The target was dihydrofolate reductase: MKKIKHNKFPIVTVAAISDDFIIGDGNKLLWHLPNDLKRLKNITLGNPIIMGRKTYDSIGKPLPGRANIILTNKNSNKDDLKTDKFFVKDFEKAILKANKWIDKNFDKVQKQSKQIFIFGGGEIYKLALDYCIKIELTVVNVKCLNGVYFPTINQQDWGKKLIQKVEGNEKYPSHSFWTYLRKK

The starting antibody Fv, numbered sequentially along each chain, was: VH: EVQLVQSGAEVKKPGSSVKVSCKASGGSFRNSYISWVRQAPGQGLEWMGVIVPGNGKINYAQKFQGRVTITADESTSTAYMELSSLRSEDTAVYYCARDSPTVASRDVLMYWGQGTLVTVSS VL: NFMLTQPHSVSESPGKTVTISCTRSSGSIGYMDVQWYQQRPGSAPTTVIYDNSNRPSGVPDRFSGSIDSSSNSASLTISGLKTEDEADYYCQSRDESAYILVFGGGTKLTVL

In silico complex, binder last:
Amino acid sequence: MKKIKHNKFPIVTVAAISDDFIIGDGNKLLWHLPNDLKRLKNITLGNPIIMGRKTYDSIGKPLPGRANIILTNKNSNKDDLKTDKFFVKDFEKAILKANKWIDKNFDKVQKQSKQIFIFGGGEIYKLALDYCIKIELTVVNVKCLNGVYFPTINQQDWGKKLIQKVEGNEKYPSHSFWTYLRKK
Amino acid sequence: EVQLVQSGAEVKKPGSSVKVSCKASGGSFRNSYISWVRQAPGQGLEWMGVIVPGNGKINYAQKFQGRVTITADESTSTAYMELSSLRSEDTAVYYCARDSPTVASRDVLMYWGQGTLVTVSS
Amino acid sequence: NFMLTQPHSVSESPGKTVTISCTRSSGSIGYMDVQWYQQRPGSAPTTVIYDNSNRPSGVPDRFSGSIDSSSNSASLTISGLKTEDEADYYCQSRDESAYILVFGGGTKLTVL
């Protein structure tokens, strides 16, 4: 597992993938699962989330109650302290921004685990996975065939636990929630 | 139990087309990979392409690009493979095959149809 | 693009052990999982190994699969050979960049 200099907090990936391991592109709707979106919002509440620009655009607005840290190379974006929205140019700076936000907002996060969440997309997942101790993964029972693959989860390095299976209906595909923990 | 039942043998002339059907039962048809694989007499297995019936997504092997068309009909749980501009070297047994609904592996062809012999002769 | 190379034929006596190799021409054998299929004369293939080493329900444990990174190959091992094991065997893997399946050339197993 790689480490970021001066990072004090666990880094956790949250993602939803298809049965054939395809993640959602920020500009393409592959499935609609309101329960998964609600779950992901609850998991990350009170903690910083780090995402790419395409993922942010797909969400449409900053998620309340947490830092929204957006990786982008473009200089035209401005931070908004009212909504806790921050723009950074590289992953190390994103992690450092997350650390500062947790320190400054200590009372707001004391009821939640102090963690830094990785919210995607594909390039961000690839970059961050080597630094993560945990993956909160939704596996959606659809096959996309083509798209951006989630990074390989080496089973020698990761244990997994099924948290819940959810049956589908005519509107929503069936899916399952998994927690992956990095082995020693 | 997953079963795949294919249409019967066909004899075709060069330059014509053939359309083979594959009726699936058991498991979710819409959320499956349905592949087509052919085998010329005395030869090995050759993958032709795949469809996901529920969203119509398709990949073709480069060798067959432009000659093969794979389709699926959810209402009948039937996949189809059409090969056009037939030549004598297209004489083969054509199989449909699908992934397992219960095994979490996207790369395995777990269930196979019985095969359809297509003979191309003048 | 890569190829999977198998020996054309192998033979061995009943009760003995045989190993069929499957060598990847370019890129690592470890990039994608390897499947093995058995095809008896006049029949459709059936799966005997998936994801390198797993057996489908009903396949006897005398069938085993393995990966060897040093030779860049997969292997199917059949112990306690029976005359019913006489068949063609194919390995199969996937392209790591797209869903495109690749078969080995096949190996005829003769049980004397």

All structures and changes in binding described here were computed, not measured.

Round 1 made the substitution heavy p.Arg106Gly, removing a CDR-H3 side chain that lay against target Asp20, Phe21 and Tyr149. Predicted binding was stronger, and the variant became the parent sequence. The glycine made no lasting contact, but the pose shifted: light Ser28 hydrogen-bonded to target Asn154, light Gly30 formed a backbone-to-backbone hydrogen bond with target Gln155, and light Tyr31 met target Thr152. The bulky arginine had probably held the light chain away.

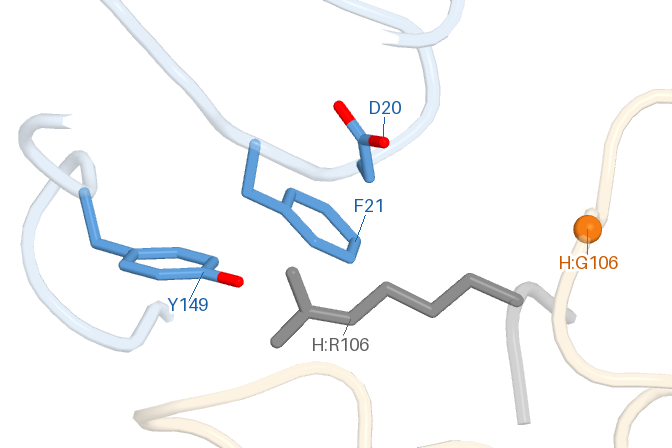
Heavy p.Arg106Gly near target Asp20, Phe21 and Tyr149, with the old side chain gray, the new residue orange and the target blue. Each close-up shows one of several predicted models, with close polar atoms joined by dashes; the discussion ignores those that don't recur across predictions.

Round 2 tried heavy p.Val50Ile / light p.Tyr31Gln. The valine had touched target Leu145, and the tyrosine target Thr152 and Asn154. The predicted effect was strongly negative. No reliable pose emerged, so crowding by isoleucine and loss of the aromatic ring both remained possible causes.

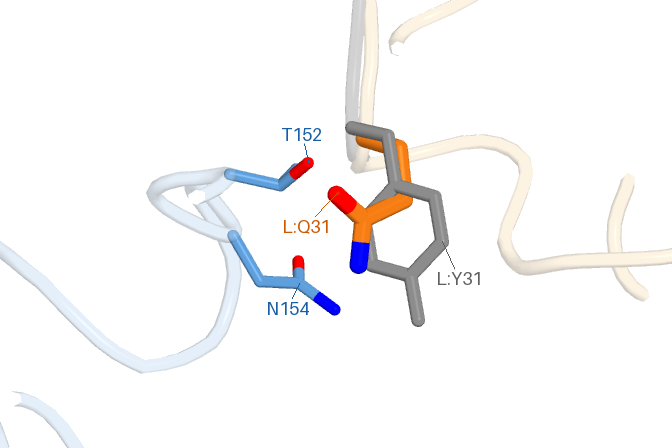
Light p.Tyr31Gln, overlaid on the parent pose, beside target Thr152 and Asn154.

Round 3 introduced heavy p.Lys57Asn / heavy p.Gly106Pro. The CDR-H2 lysine had rested on target Leu145, while the glycine had no regular partner. The pair was expected to help and was carried forward. Heavy Asn57 kept that packing and added a hydrogen bond to the backbone of target Cys144, while heavy Pro106 lay against target Asp19. Either new contact, or a stiffer CDR-H3, could have contributed.

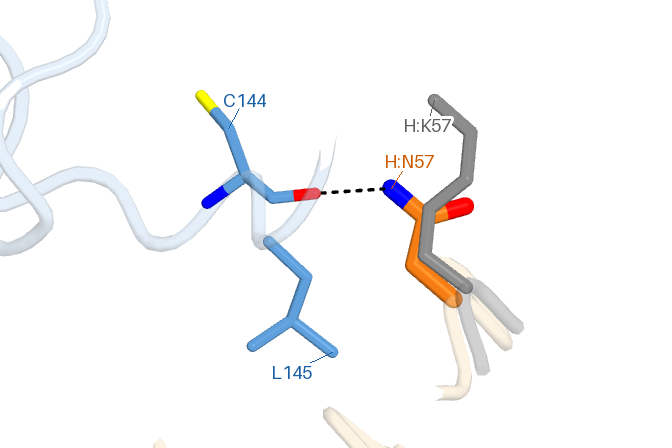
Heavy p.Lys57Asn beside target Cys144 and Leu145.

In round 4, heavy p.Val50Leu / heavy p.Asn57Leu changed two neighbours of target Leu145, the second also bonded to target Cys144. Predicted binding was far weaker, and the complex could not be modelled with confidence. Leucine's side chain cannot form the asparagine's hydrogen bond, and it may have been too large in place of valine.

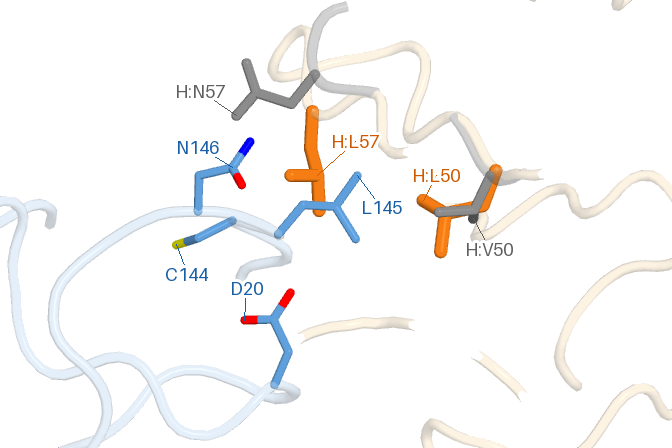
Heavy p.Val50Leu / heavy p.Asn57Leu, overlaid on the parent pose, near target Asp20, Cys144, Leu145 and Asn146.

Round 5 tested light p.Arg94Ile / light p.Ala98Tyr in CDR-L3. Both old residues had grazed target Tyr149, the arginine also brushing target Asp20 and Phe21. The variant was far inferior by the score. The isoleucine held no contact and the tyrosine remained marginal, although light Met32 reached target Phe21. These small changes did not explain so large a loss.

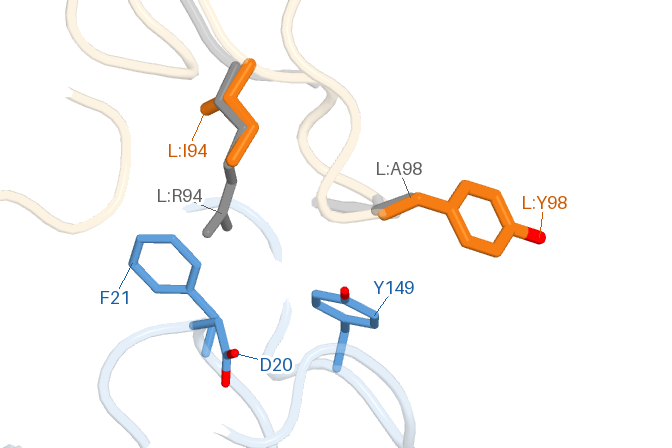
Light p.Arg94Ile / light p.Ala98Tyr near target Asp20, Phe21 and Tyr149.

Round 6, heavy p.Asn57Glu / light p.Tyr31Ser, replaced the asparagine at target Cys144 and Leu145 and the tyrosine at target Thr152 and Asn154. It was expected to hurt badly. The pose was uncertain, perhaps because both chains' footholds were disturbed at once.

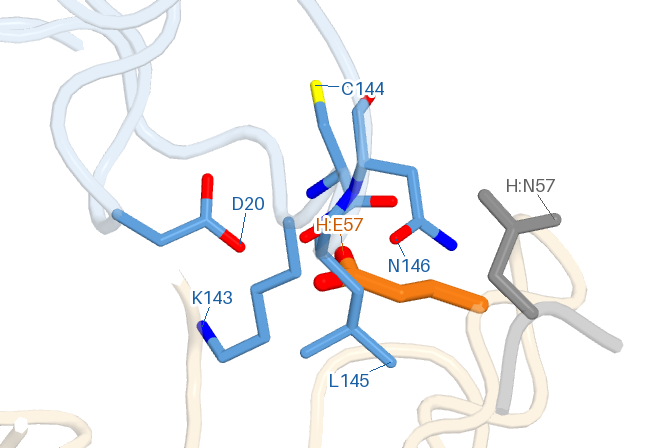
Heavy p.Asn57Glu, overlaid on the parent pose, near target Lys143, Cys144 and Leu145.

Round 7 made only light p.Tyr31Glu, exchanging the CDR-L1 ring that covered target Thr152 and Asn154. The predicted effect was negative. Glutamate touched only the threonine, light Glu96 lost its own contact there, and the salt bridge from heavy Asp99 to target Lys143 disappeared. A broad, neutral ring apparently seated this loop better than a flexible acid.

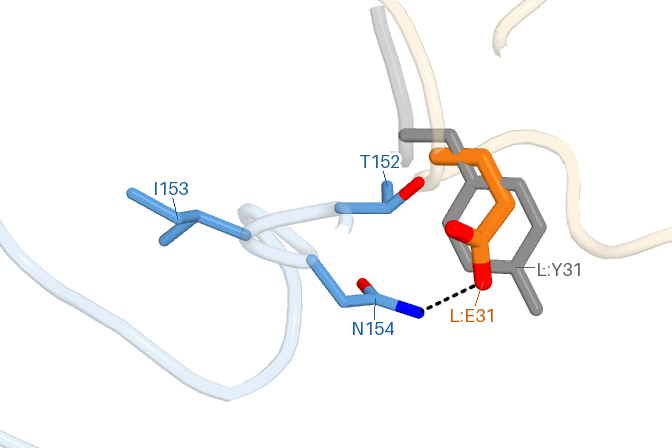
Light p.Tyr31Glu beside target Thr152, Ile153 and Asn154.

Round 8 brought heavy p.Val52Asp / light p.Arg94Gln. The valine had sat against target Lys143 and Leu145, with the arginine at the fringe of target Asp20, Phe21 and Tyr149. Predicted binding was much weaker, with no trustworthy pose. Burying a charge beside the target's leucine was a plausible cost, though neither substitution was tested alone.

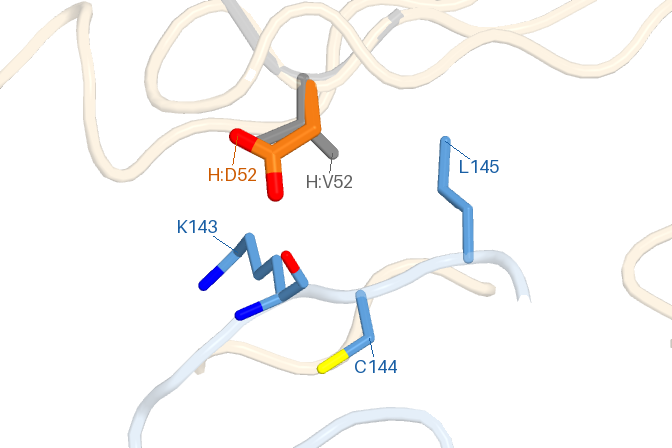
Heavy p.Val52Asp, overlaid on the parent pose, beside target Lys143, Cys144 and Leu145.

In round 9, light p.Ile29Gln / light p.Tyr31Arg altered an isoleucine skimming target Gln156 and the tyrosine on target Thr152 and Asn154. By the score, the result was markedly inferior. Glutamine found no stable partner, and arginine kept only the threonine. Despite some added heavy-chain packing, light Ser28, Ser69 and Glu96 lost target Asn154, Gln156 and Thr152 respectively, suggesting that the light chain had loosened.

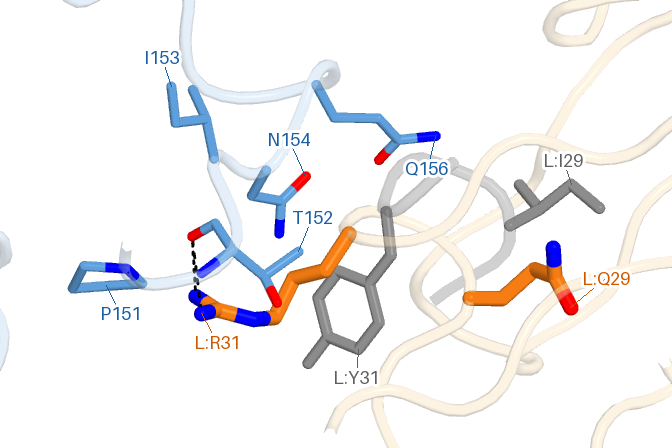
Light p.Ile29Gln / light p.Tyr31Arg near target Thr152, Asn154 and Gln156.

Round 10 applied heavy p.Asn57Lys / light p.Tyr31Ser to the asparagine bonded to target Cys144 and the ring on target Thr152 and Asn154. A large negative effect was predicted. Lysine still touched target Leu145 but lacked the backbone bond, serine scarcely reached target Thr152 and Ile153, and light Asp33 and Asn52 lost hydrogen bonds to target Gln155. Losses on both chains probably added up.

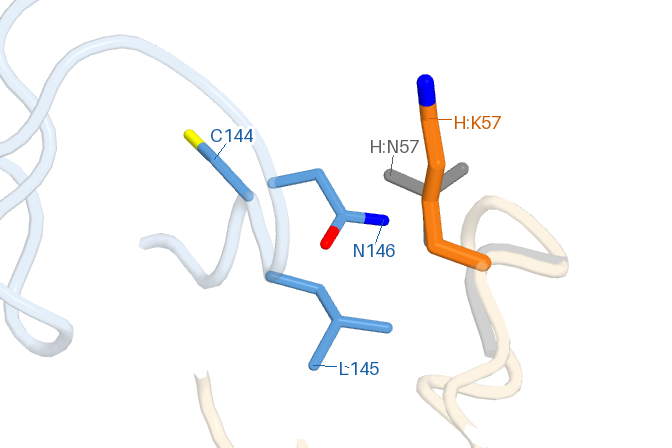
Heavy p.Asn57Lys beside target Cys144, Leu145 and Asn146.

Round 11 examined heavy p.Asn57Ser / heavy p.Asn59Leu. The first asparagine had bonded to target Cys144, and the second had lightly touched target Leu145 and Asn146. Predicted binding was about the same, so the parent sequence stayed. Serine preserved the backbone bond, and both new residues packed against target Leu145. A different short polar side chain thus seemed adequate at heavy position 57, unless the leucine masked a cost.

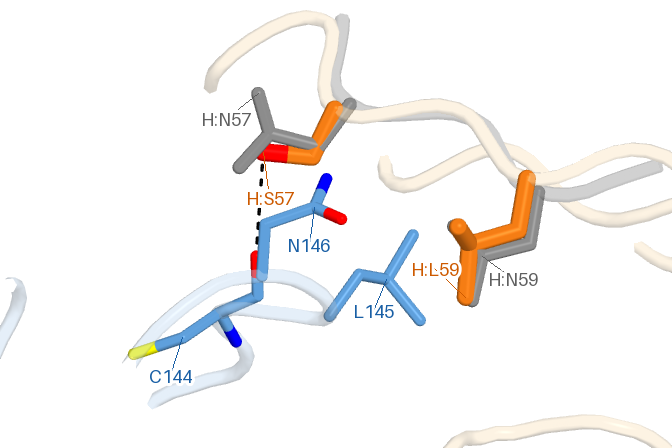
Heavy p.Asn57Ser / heavy p.Asn59Leu beside target Cys144, Leu145 and Asn146.

Round 12 made light p.Ser97Thr, at a CDR-L3 serine just within reach of target Tyr149. The predicted effect was neutral, and the substitution was not kept. Threonine's contact was equally faint, so its extra methyl group presumably had little to pack against.

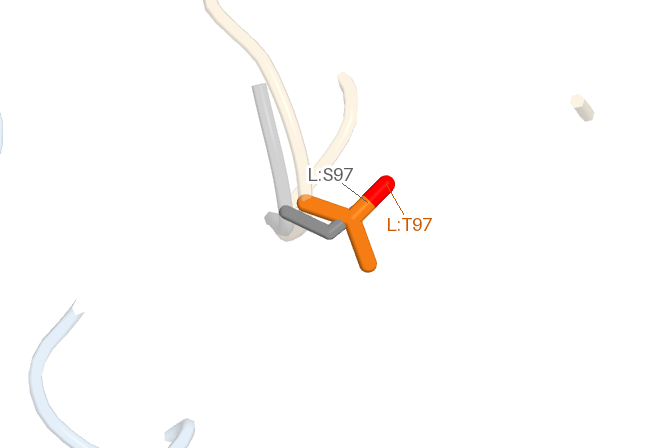
Light p.Ser97Thr, with no target residue close enough to draw.

Round 13 tried heavy p.Tyr33Glu / light p.Ser28Asn. The CDR-H1 tyrosine had hydrogen-bonded to target Asp20 and packed against it, Lys143 and Leu145; the serine had bonded to target Asn154. The pair was expected to hurt severely, and no dependable pose was found. Glutamate may have both sacrificed packing and repelled the target's aspartate.

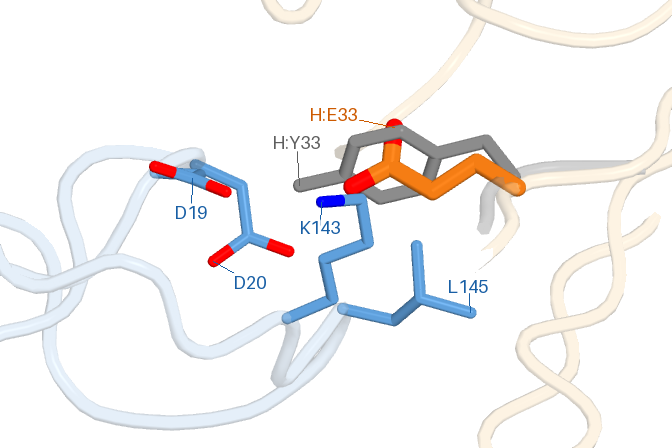
Heavy p.Tyr33Glu, overlaid on the parent pose, near target Asp19, Asp20, Lys143 and Leu145.

Round 14, heavy p.Tyr33Leu / light p.Ser28Asn, changed the same partners of target Asp20 and Asn154. Predicted binding was again far weaker. Leucine touched only target Lys143, and asparagine made no persistent contact. Heavy Asn31 and Asn59 gained contacts, but the light chain lost others at target Asn154 and Gln155. Hydrophobicity alone seemed unable to replace the tyrosine, although the shared light substitution could have driven both results.

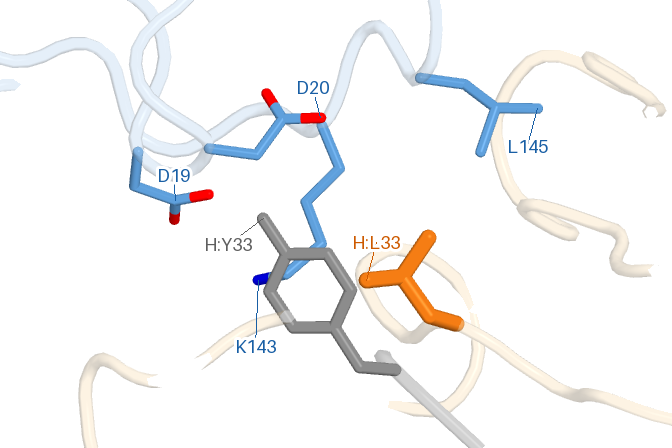
Heavy p.Tyr33Leu near target Asp19, Asp20, Lys143 and Leu145.

In round 15, heavy p.Asn57Met / light p.Ile29Ser replaced the asparagine at target Cys144 and Leu145 and the isoleucine bordering target Gln156. The variant was greatly inferior by the score and could not be placed reliably. Loss of the backbone bond, or of the isoleucine's possible support for CDR-L1, might have been responsible.

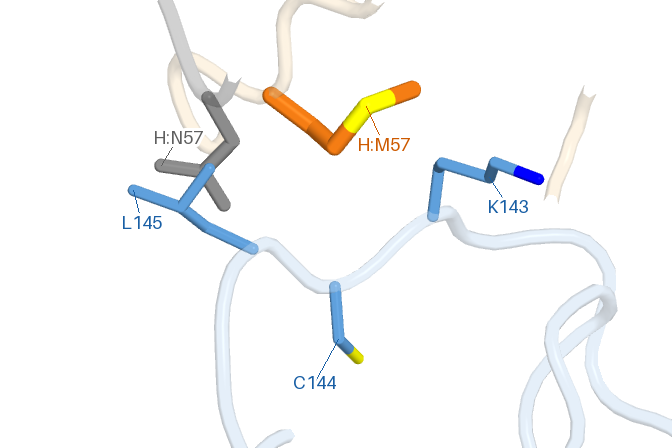
Heavy p.Asn57Met, overlaid on the parent pose, beside target Lys143, Cys144 and Leu145.

Round 16 tested light p.Ser97Leu, enlarging the serine that brushed target Tyr149. Predicted binding was essentially unchanged, and the parent sequence stood. Leucine made the same glancing contact, consistent with a position at the rim of the interface.

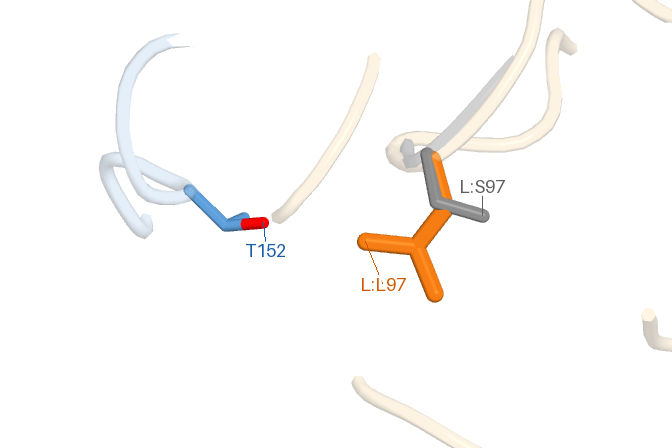
Light p.Ser97Leu near target Thr152.

Round 17 introduced light p.Met32Arg / light p.Ala98Ser, where the old residues had only grazed target Gln155 and Tyr149 respectively. The variant was superior by the score, and both substitutions were kept. Light Arg32 packed against target Phe21, the serine stayed peripheral, and light Asn52 lost its hydrogen bond to target Gln155. An attraction between the cation and the aromatic ring could explain the gain, but the arginine was never tested alone.

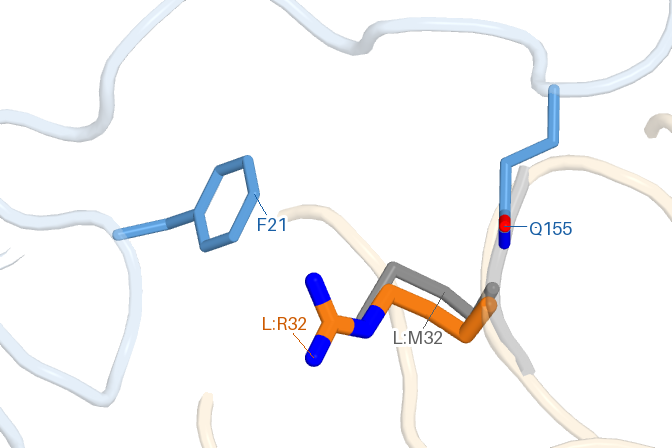
Light p.Met32Arg beside target Phe21 and Gln155.

The best design carried heavy p.Lys57Asn / heavy p.Arg106Pro / light p.Met32Arg / light p.Ala98Ser, and its predicted binding was far stronger than that of the start: VH: EVQLVQSGAEVKKPGSSVKVSCKASGGSFRNSYISWVRQAPGQGLEWMGVIVPGNGNINYAQKFQGRVTITADESTSTAYMELSSLRSEDTAVYYCARDSPTVASPDVLMYWGQGTLVTVSS VL: NFMLTQPHSVSESPGKTVTISCTRSSGSIGYRDVQWYQQRPGSAPTTVIYDNSNRPSGVPDRFSGSIDSSSNSASLTISGLKTEDEADYYCQSRDESSYILVFGGGTKLTVL

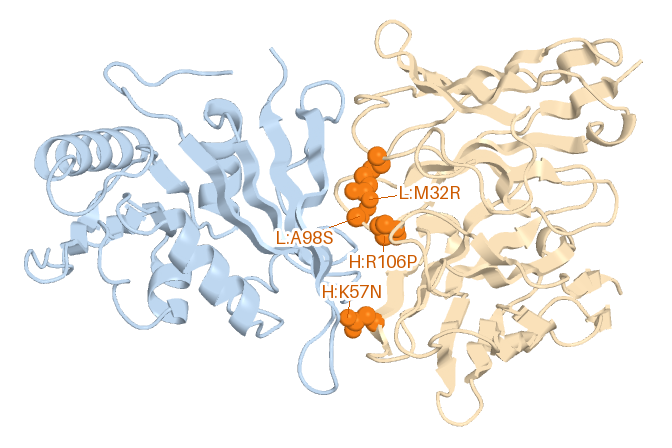
The whole final complex, with the target pale blue, the binder pale orange and side chains that differ from the start as orange spheres.

Overall, the predictions favored a binder that gripped the target's loops with both chains, though most evidence came from paired substitutions. Around target Lys143 and Leu145, they favored compact hydrophobic residues at heavy positions 50 and 52, alongside the untested heavy Asp99 salt bridge and light Tyr99 packing. Heavy position 33 suited a tyrosine that also bonded to target Asp20, and heavy position 57 a short polar residue, asparagine or serine, that reached the backbone of target Cys144. Glycine or proline at heavy position 106 appeared to let CDR-L1 engage target Thr152 to Gln156, where the best designs kept light Ser28, Ile29 and the aromatic Tyr31. Arginine at light position 32 seemed to suit target Phe21, while light position 97 tolerated change without benefit. The predictions argued against arginine at heavy position 106, larger or charged replacements for the two valines, long or nonpolar side chains at heavy position 57, and removal of heavy Tyr33 or light Tyr31.